Designing a nanobody against a putative acetyltransferase

The surface this nanobody covers, on a putative acetyltransferase from Bacillota, spans a strand, a loop bearing basic side chains, and a helical stretch with aromatic and acidic residues. All structures and binding effects here are computed, not measured.

Target sequence: MINLKEGNNKFYLGDNENDIKAEVTYINSSNNTLILNHTFVSKELRGQKIGAQLVKRVVDYARENNKKIIPQCWFADDEFKAHKEYEDVLAK

Starting nanobody: QLQLVESGGGLVQAGGSMRLSCAASRNIDDDYVGWHRQAPGKQRELVAKIWDGDTYYADSVKGRFTISRDNTKNTVYLQMNSLKVEDTAVYYCAAGAMSAKQGYWGQGTQVTVSS

Structure prediction before any mutation:
């Protein structure tokens, strides 16, 4: 299991801010909504389902903090379509 | 900047098989790729997606449909087996960067499954 670090409006893998290997970012909205706007997975981490885990981490964060998510990038949007259990935090 | 052309659709009897192809105008090895479908009067739905070797299938098609790619031909495939009348739809290929707001889309190919 890869340990995701918390950053400023992000979750990531990497030794530090200058060596990010994978990340998911969001923007806080005025109506208690997170806009999930970016995912990135380096080639060295491919084949490990890291993209899906990044999205899940934002879902877990939203649940813990009573937030809703707008999946702005199409990868995240498709992840929400693929996971019916994420509907509790989907904005709309 | 990216053109996608679907082919392989047509009329098929229920229980039959069909293979859809999606030809890309450039290398899409690093792209997130998916197949979607839209039946008349319904919302477009995700059927299958592939990213970095990881695949997803909608519950309605699991065990019957297989997404694959041939990077040497810049082509993505959807193998559809055990077809049902409810699989009738226009099927769309989409590809692009995983963090993009939306991908590039083809024009679609009609699949009609008759009883």
């Amino acid at each position: 299991m890869i340990n995701l670090k918390e950053g400023n409006n992000k979750f990531y893998l990497g030794d530090n801010e200058n060596d990010i290997k994978a990340e998911v970012t969001y923007i806080n909205s005025s109506n208690n909504t997170l806009i999930l706007n970016h995912t990135f997975v380096s080639k060295e981490l491919r084949g490990q389902k890291i993209g899906a885990q990044l999205v899940k981490r934002v879902v877990d964060y939203a649940r813990e903090n009573n937030k809703k998510i707008i999946p702005q990038c199409w990868f995240a949007d498709d992840e929400f379509k693929a996971h019916k259990e994420y509907e509790d935090v989907l904005a709309k | 900047q990216l053109q996608l052309v679907e082919s392989g659709g047509g009329l098929v009897q229920a229980g039959g098989s069909m293979r859809l192809s999606c030809a890309a105008s450039r290398n899409i090895d690093d792209d997130y790729v998916g197949w979607h479908r839209q039946a008349p009067g319904k919302q477009r739905e995700l059927v299958a997606k592939i990213w970095d070797g990881d695949t997803y299938y909608a519950d309605s098609v699991k065990g019957r449909f297989t997404i694959s790619r041939d990077n040497t031909k810049n082509t993505v495939y959807l193998q559809m087996n055990s077809l049902k009348v409810e699989d009738t739809a226009v099927y769309y290929c989409a590809a692009g960067a995983m963090s993009a707001k939306q991908g590039y889309w083809g024009q679609g190919t009609q699949v009609t499954v008759s009883s």

Numbering runs sequentially along each chain, not by an antibody scheme; CDR1, CDR2 and CDR3 are the nanobody's variable loops. Each candidate is made from the best design so far, the baseline, and its swaps carry forward only if predicted binding improves.

In our computational screen, tyrosine 32 to arginine is predicted to weaken binding. In CDR1, Tyr32 rests against target Trp74, Phe75 and Asp78 and hydrogen-bonds to Asp78. Arginine could in principle pair with that acid, but no reliable complex emerges, suggesting the ring matters.

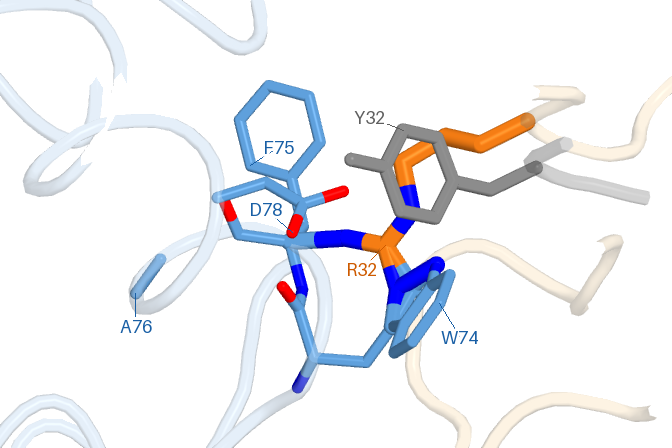
Tyrosine 32 (gray) to arginine (orange), with target Trp74, Phe75 and Asp78 (blue). Here and below, any dashes link polar atoms that lie close in one sampled model; some don't hold up in repeat predictions, and the text doesn't count them.

The candidate combining tryptophan 51 to phenylalanine and alanine 97 to proline, modelled with the target, seems a stronger binder and becomes the baseline. In CDR2, Phe51 settles against target Arg46, which tryptophan only grazed. In CDR3, Pro97 keeps the backbone hydrogen bond to target Trp74 and may stiffen the loop, while binder Ser99 gains hydrogen bonds to target His38 and the Thr39 backbone. Neither swap can be credited alone.

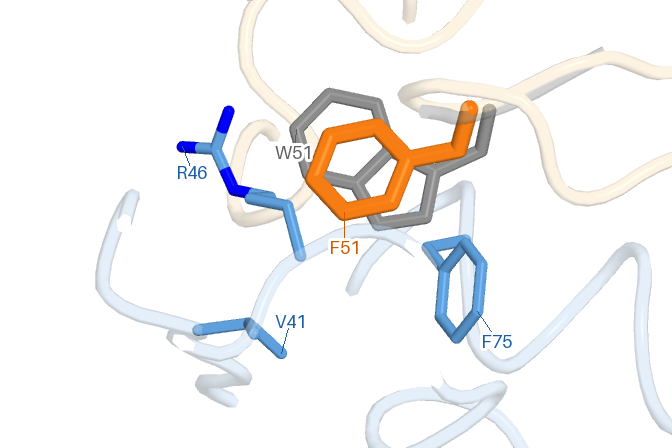
Tryptophan 51 to phenylalanine, with target Val41, Arg46 and Phe75.

With tyrosine 32 to methionine and phenylalanine 51 to glutamate, predicted binding comes out weaker than for the baseline. The binder cannot be placed reliably. Both swaps remove rings that lay against the target, so either could be responsible.

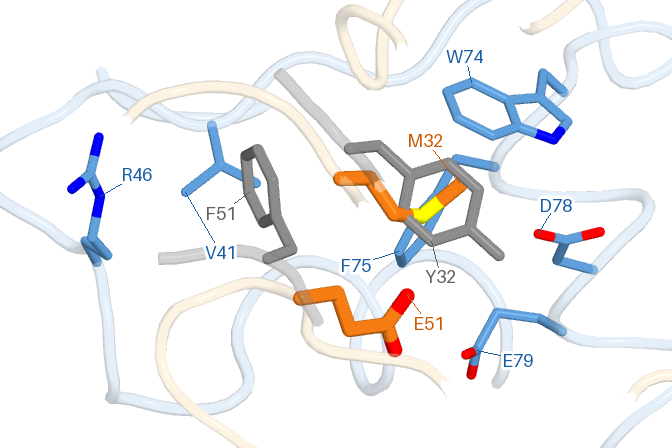
Tyrosine 32 to methionine and phenylalanine 51 to glutamate, with target Arg46, Trp74, Phe75 and Asp78.

Applied to the baseline, glutamine 102 to valine is predicted to be binding-neutral. Either residue at this CDR3 position only brushes target Trp74, leaving little to gain or lose.

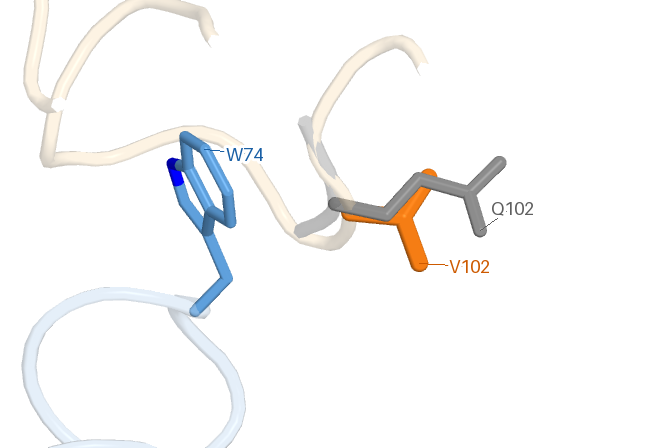
Glutamine 102 to valine, with target Trp74.

Judged against the baseline, glycine 103 to tryptophan confers diminished predicted binding. Gly103 in CDR3 lies just within reach of target Trp74. The candidate has no dependable pose; perhaps the bulky ring crowds the interface or distorts the loop.

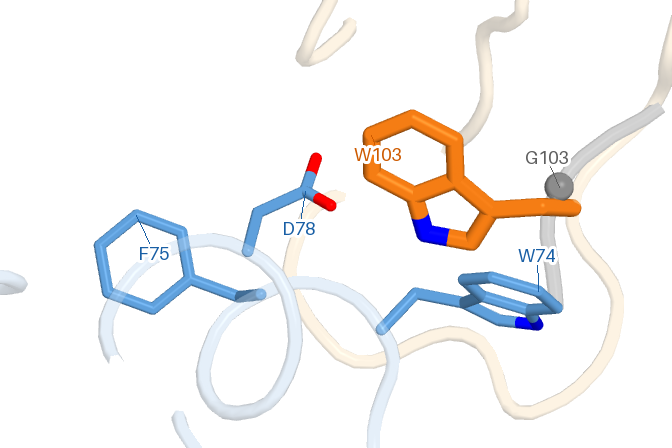
Glycine 103 to tryptophan, with target Trp74, Phe75 and Asp78.

The tyrosine 56 to histidine candidate behaves in the model much like the baseline. Both rings at this CDR2 position lean on target Ala82 and hydrogen-bond to its backbone. Binder Ser99 stops packing against target His38, at no evident cost.

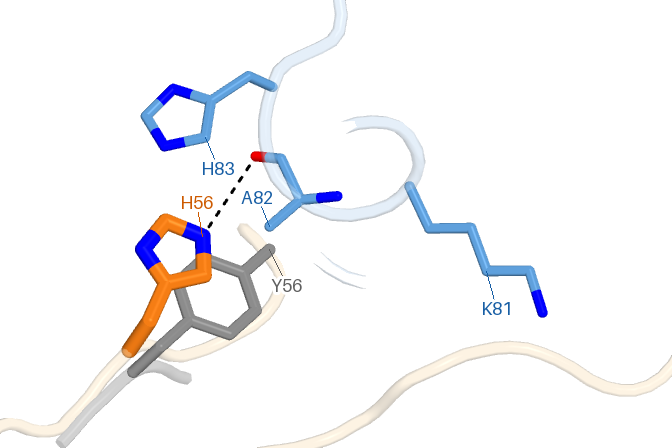
Tyrosine 56 to histidine, with target Lys81, Ala82 and His83.

In the screen, methionine 98 to glutamine is predicted to weaken binding. Met98 in CDR3 nestles among target Thr39, Phe40, Val41 and Phe75, with a backbone hydrogen bond to Phe75. Glutamine retains only the Phe75 packing, and neighbouring Ser99 loses its hydrogen bonds. A polar amide probably suits this largely hydrophobic site poorly.

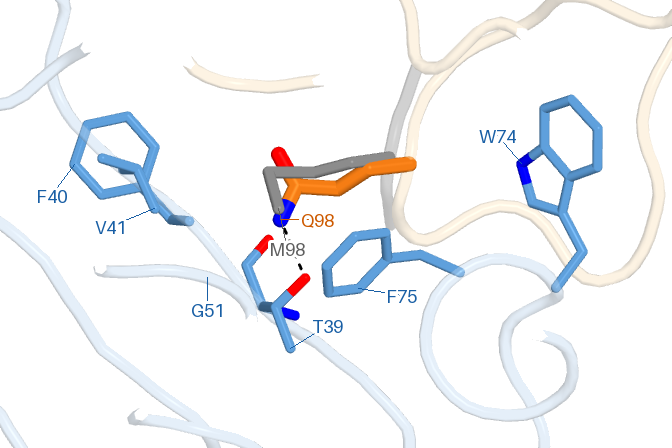
Methionine 98 to glutamine, with target Thr39, Phe40, Val41 and Phe75.

The candidate carrying tyrosine 32 to leucine and glycine 96 to lysine, modelled in complex, seems a far weaker binder. No trustworthy pose results. Leucine lacks tyrosine's ring and hydroxyl, while lysine adds bulk and charge where CDR3 skirted target Trp74. Their effects cannot be separated.

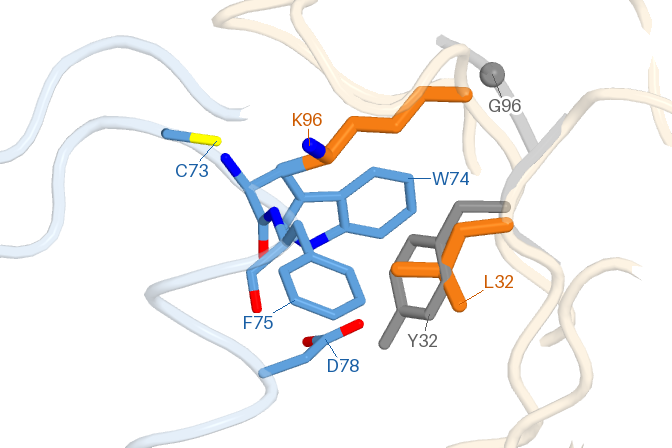
Tyrosine 32 to leucine and glycine 96 to lysine, with target Trp74, Phe75 and Asp78.

With lysine 101 to threonine, computed binding comes out about equal to the baseline. Lys101 in CDR3 lies against target Gln72, whereas threonine merely skims Gln72, Cys73 and Trp74, so that packing appears dispensable.

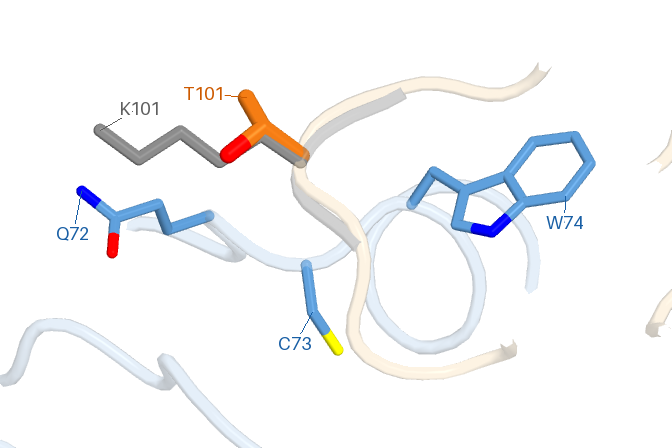
Lysine 101 to threonine, with target Gln72, Cys73 and Trp74.

Applied to the baseline, tyrosine 56 to phenylalanine is neutral for predicted binding. The ring still meets target Ala82 but loses the hydrogen bond to its backbone, implying that the hydroxyl adds little.

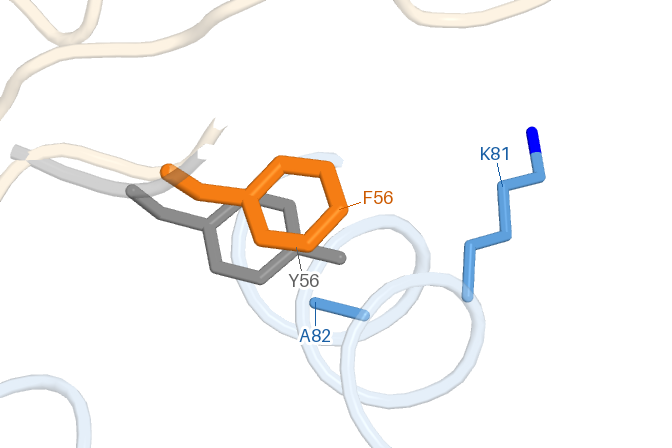
Tyrosine 56 to phenylalanine, with target Lys81 and Ala82.

Judged against the baseline, glutamine 102 to isoleucine confers no clear change in predicted binding. Contact with target Trp74 stays marginal. Binder Met98 and Ser99 lose their hydrogen bonds to the target, which suggests that lost packing better explains the earlier result at position 98.

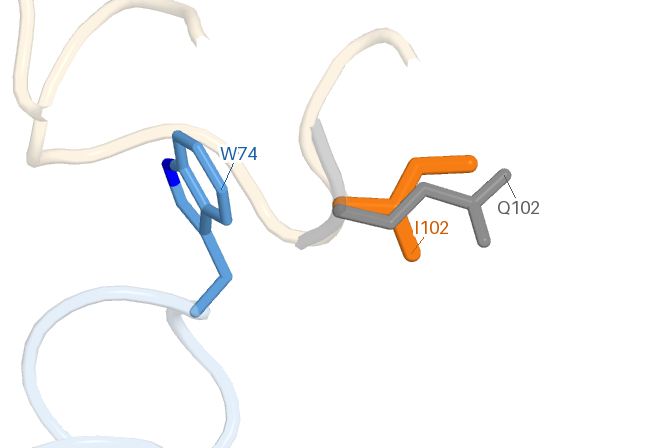
Glutamine 102 to isoleucine, with target Trp74.

The lysine 49 to tryptophan candidate behaves as an improved binder in the model and becomes the baseline. This CDR2 swap trades a salt bridge with target Glu79 for packing against Phe75. Binder Asp54 gains hydrogen bonds to the backbone of target Gly47 and Gln48, and the backbone of binder Thr55 bonds to the target's own Lys49. Binder Met98 loses its Phe40 contact and its backbone bond to Phe75. Aromatic packing and a closer hold on the target loop plausibly outweigh these losses.

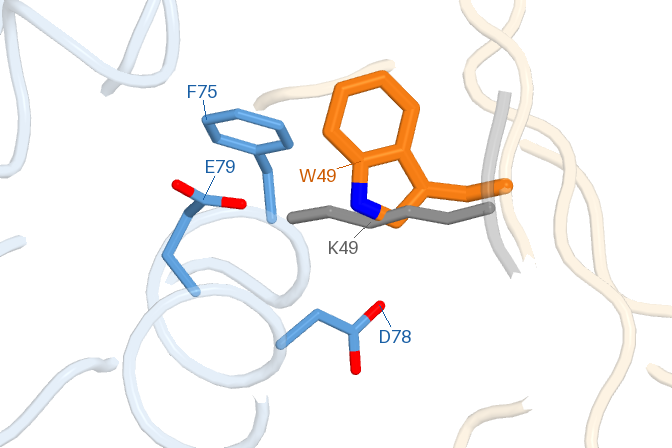
Lysine 49 to tryptophan, with target Phe75, Asp78 and Glu79.

In the screen, tyrosine 32 to serine is predicted to weaken binding greatly. Serine still touches target Trp74 but loses Phe75 and Asp78, apparently too short to span the patch. Binder Met98 regains target Phe40 without making up the difference.

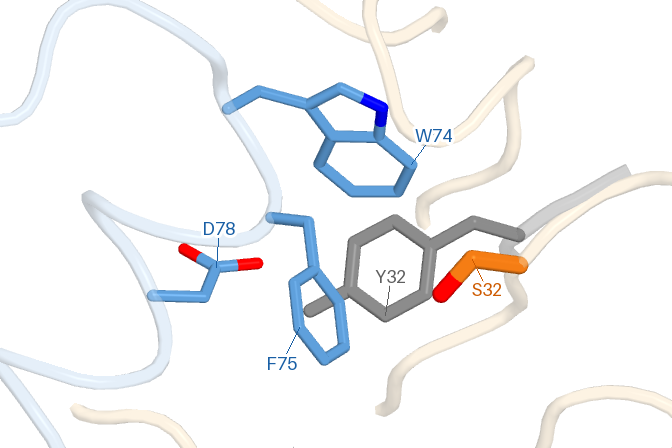
Tyrosine 32 to serine, with target Trp74, Phe75 and Asp78.

The tyrosine 56 to tryptophan candidate, modelled with the target, seems no different as a binder. The larger ring finds only target Ala82, like the other rings tried here.

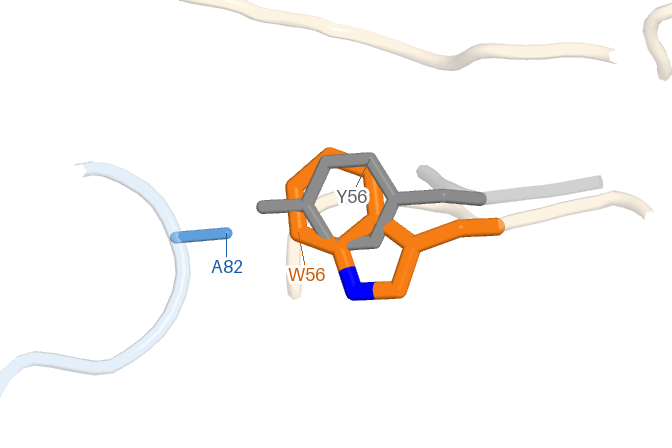
Tyrosine 56 to tryptophan, with target Ala82.

With glycine 96 to tyrosine and serine 99 to aspartate, predicted binding comes out far weaker than for the baseline. No convincing complex forms. Tyrosine may crowd target Trp74, and aspartate cannot donate hydrogen bonds as serine can beside target His38 and Thr39. Both candidates that replace Gly96 fare badly, but neither isolates it.

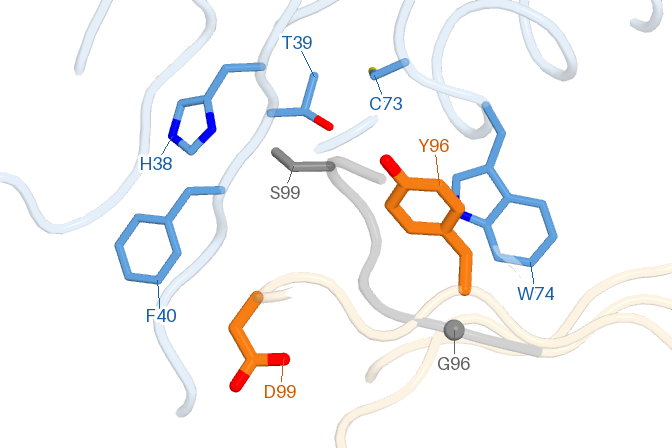
Glycine 96 to tyrosine and serine 99 to aspartate, laid onto the baseline's pose, with target His38, Thr39 and Trp74.

Applied to the baseline, aspartate 54 to threonine strongly disfavors predicted binding. Asp54 hydrogen-bonds to the backbone of target Gly47, Gln48 and Lys49. Threonine keeps only packing against that lysine, and binder Thr55 loses its backbone bond too. The target loop likely cradles a carboxylate in a way a hydroxyl cannot match.

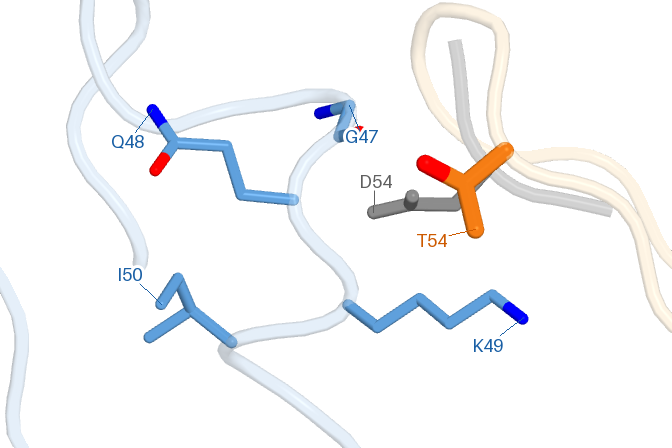
Aspartate 54 to threonine, with target Gly47, Gln48 and Lys49.

Judged against the baseline, glycine 53 to glutamate confers improved predicted binding and is kept. Either residue at this CDR2 position scarcely reaches target Gly47, so the contacts do not explain the gain. Longer-range attraction to the basic loop is one possibility.

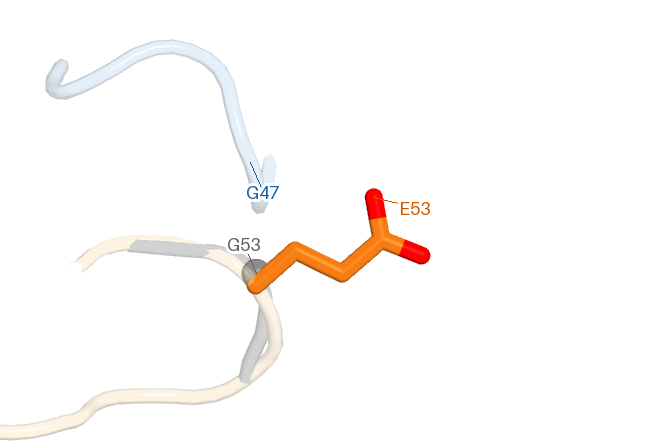
Glycine 53 to glutamate, with target Gly47.

This candidate is the best overall, combining lysine 49 to tryptophan, tryptophan 51 to phenylalanine, glycine 53 to glutamate and alanine 97 to proline. It is predicted to bind far better than the starting nanobody, with moderate confidence in the modelled interface.

Final sequence: QLQLVESGGGLVQAGGSMRLSCAASRNIDDDYVGWHRQAPGKQRELVAWIFDEDTYYADSVKGRFTISRDNTKNTVYLQMNSLKVEDTAVYYCAAGPMSAKQGYWGQGTQVTVSS

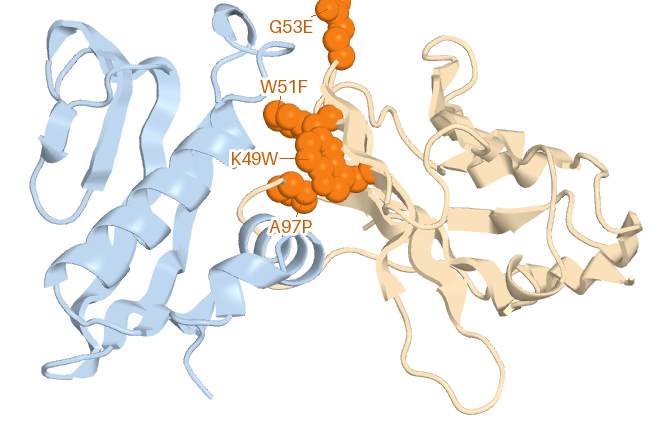
The final complex, with the target pale blue, the binder pale orange and the changed side chains as orange spheres.

For this target, the predictions favor a binder that covers the aromatic patch at Trp74 and Phe75 while holding the basic loop. At the patch, they favor tyrosine at binder position 32, tryptophan at 49 and a hydrophobic methionine at 98. At the loop, they favor aspartate at 54 to engage the backbone and glutamate at 53, while the untested binder Asp30 pairs with target Lys43 and Arg46. Binder Phe51 and Pro97 are supported only as a pair. Position 56 accepts various aromatic rings, and 101 and 102 tolerate the swaps tried. The predictions argue against replacing binder Tyr32 or Asp54, making position 98 polar, and adding bulk at Gly103 or, less certainly, Gly96.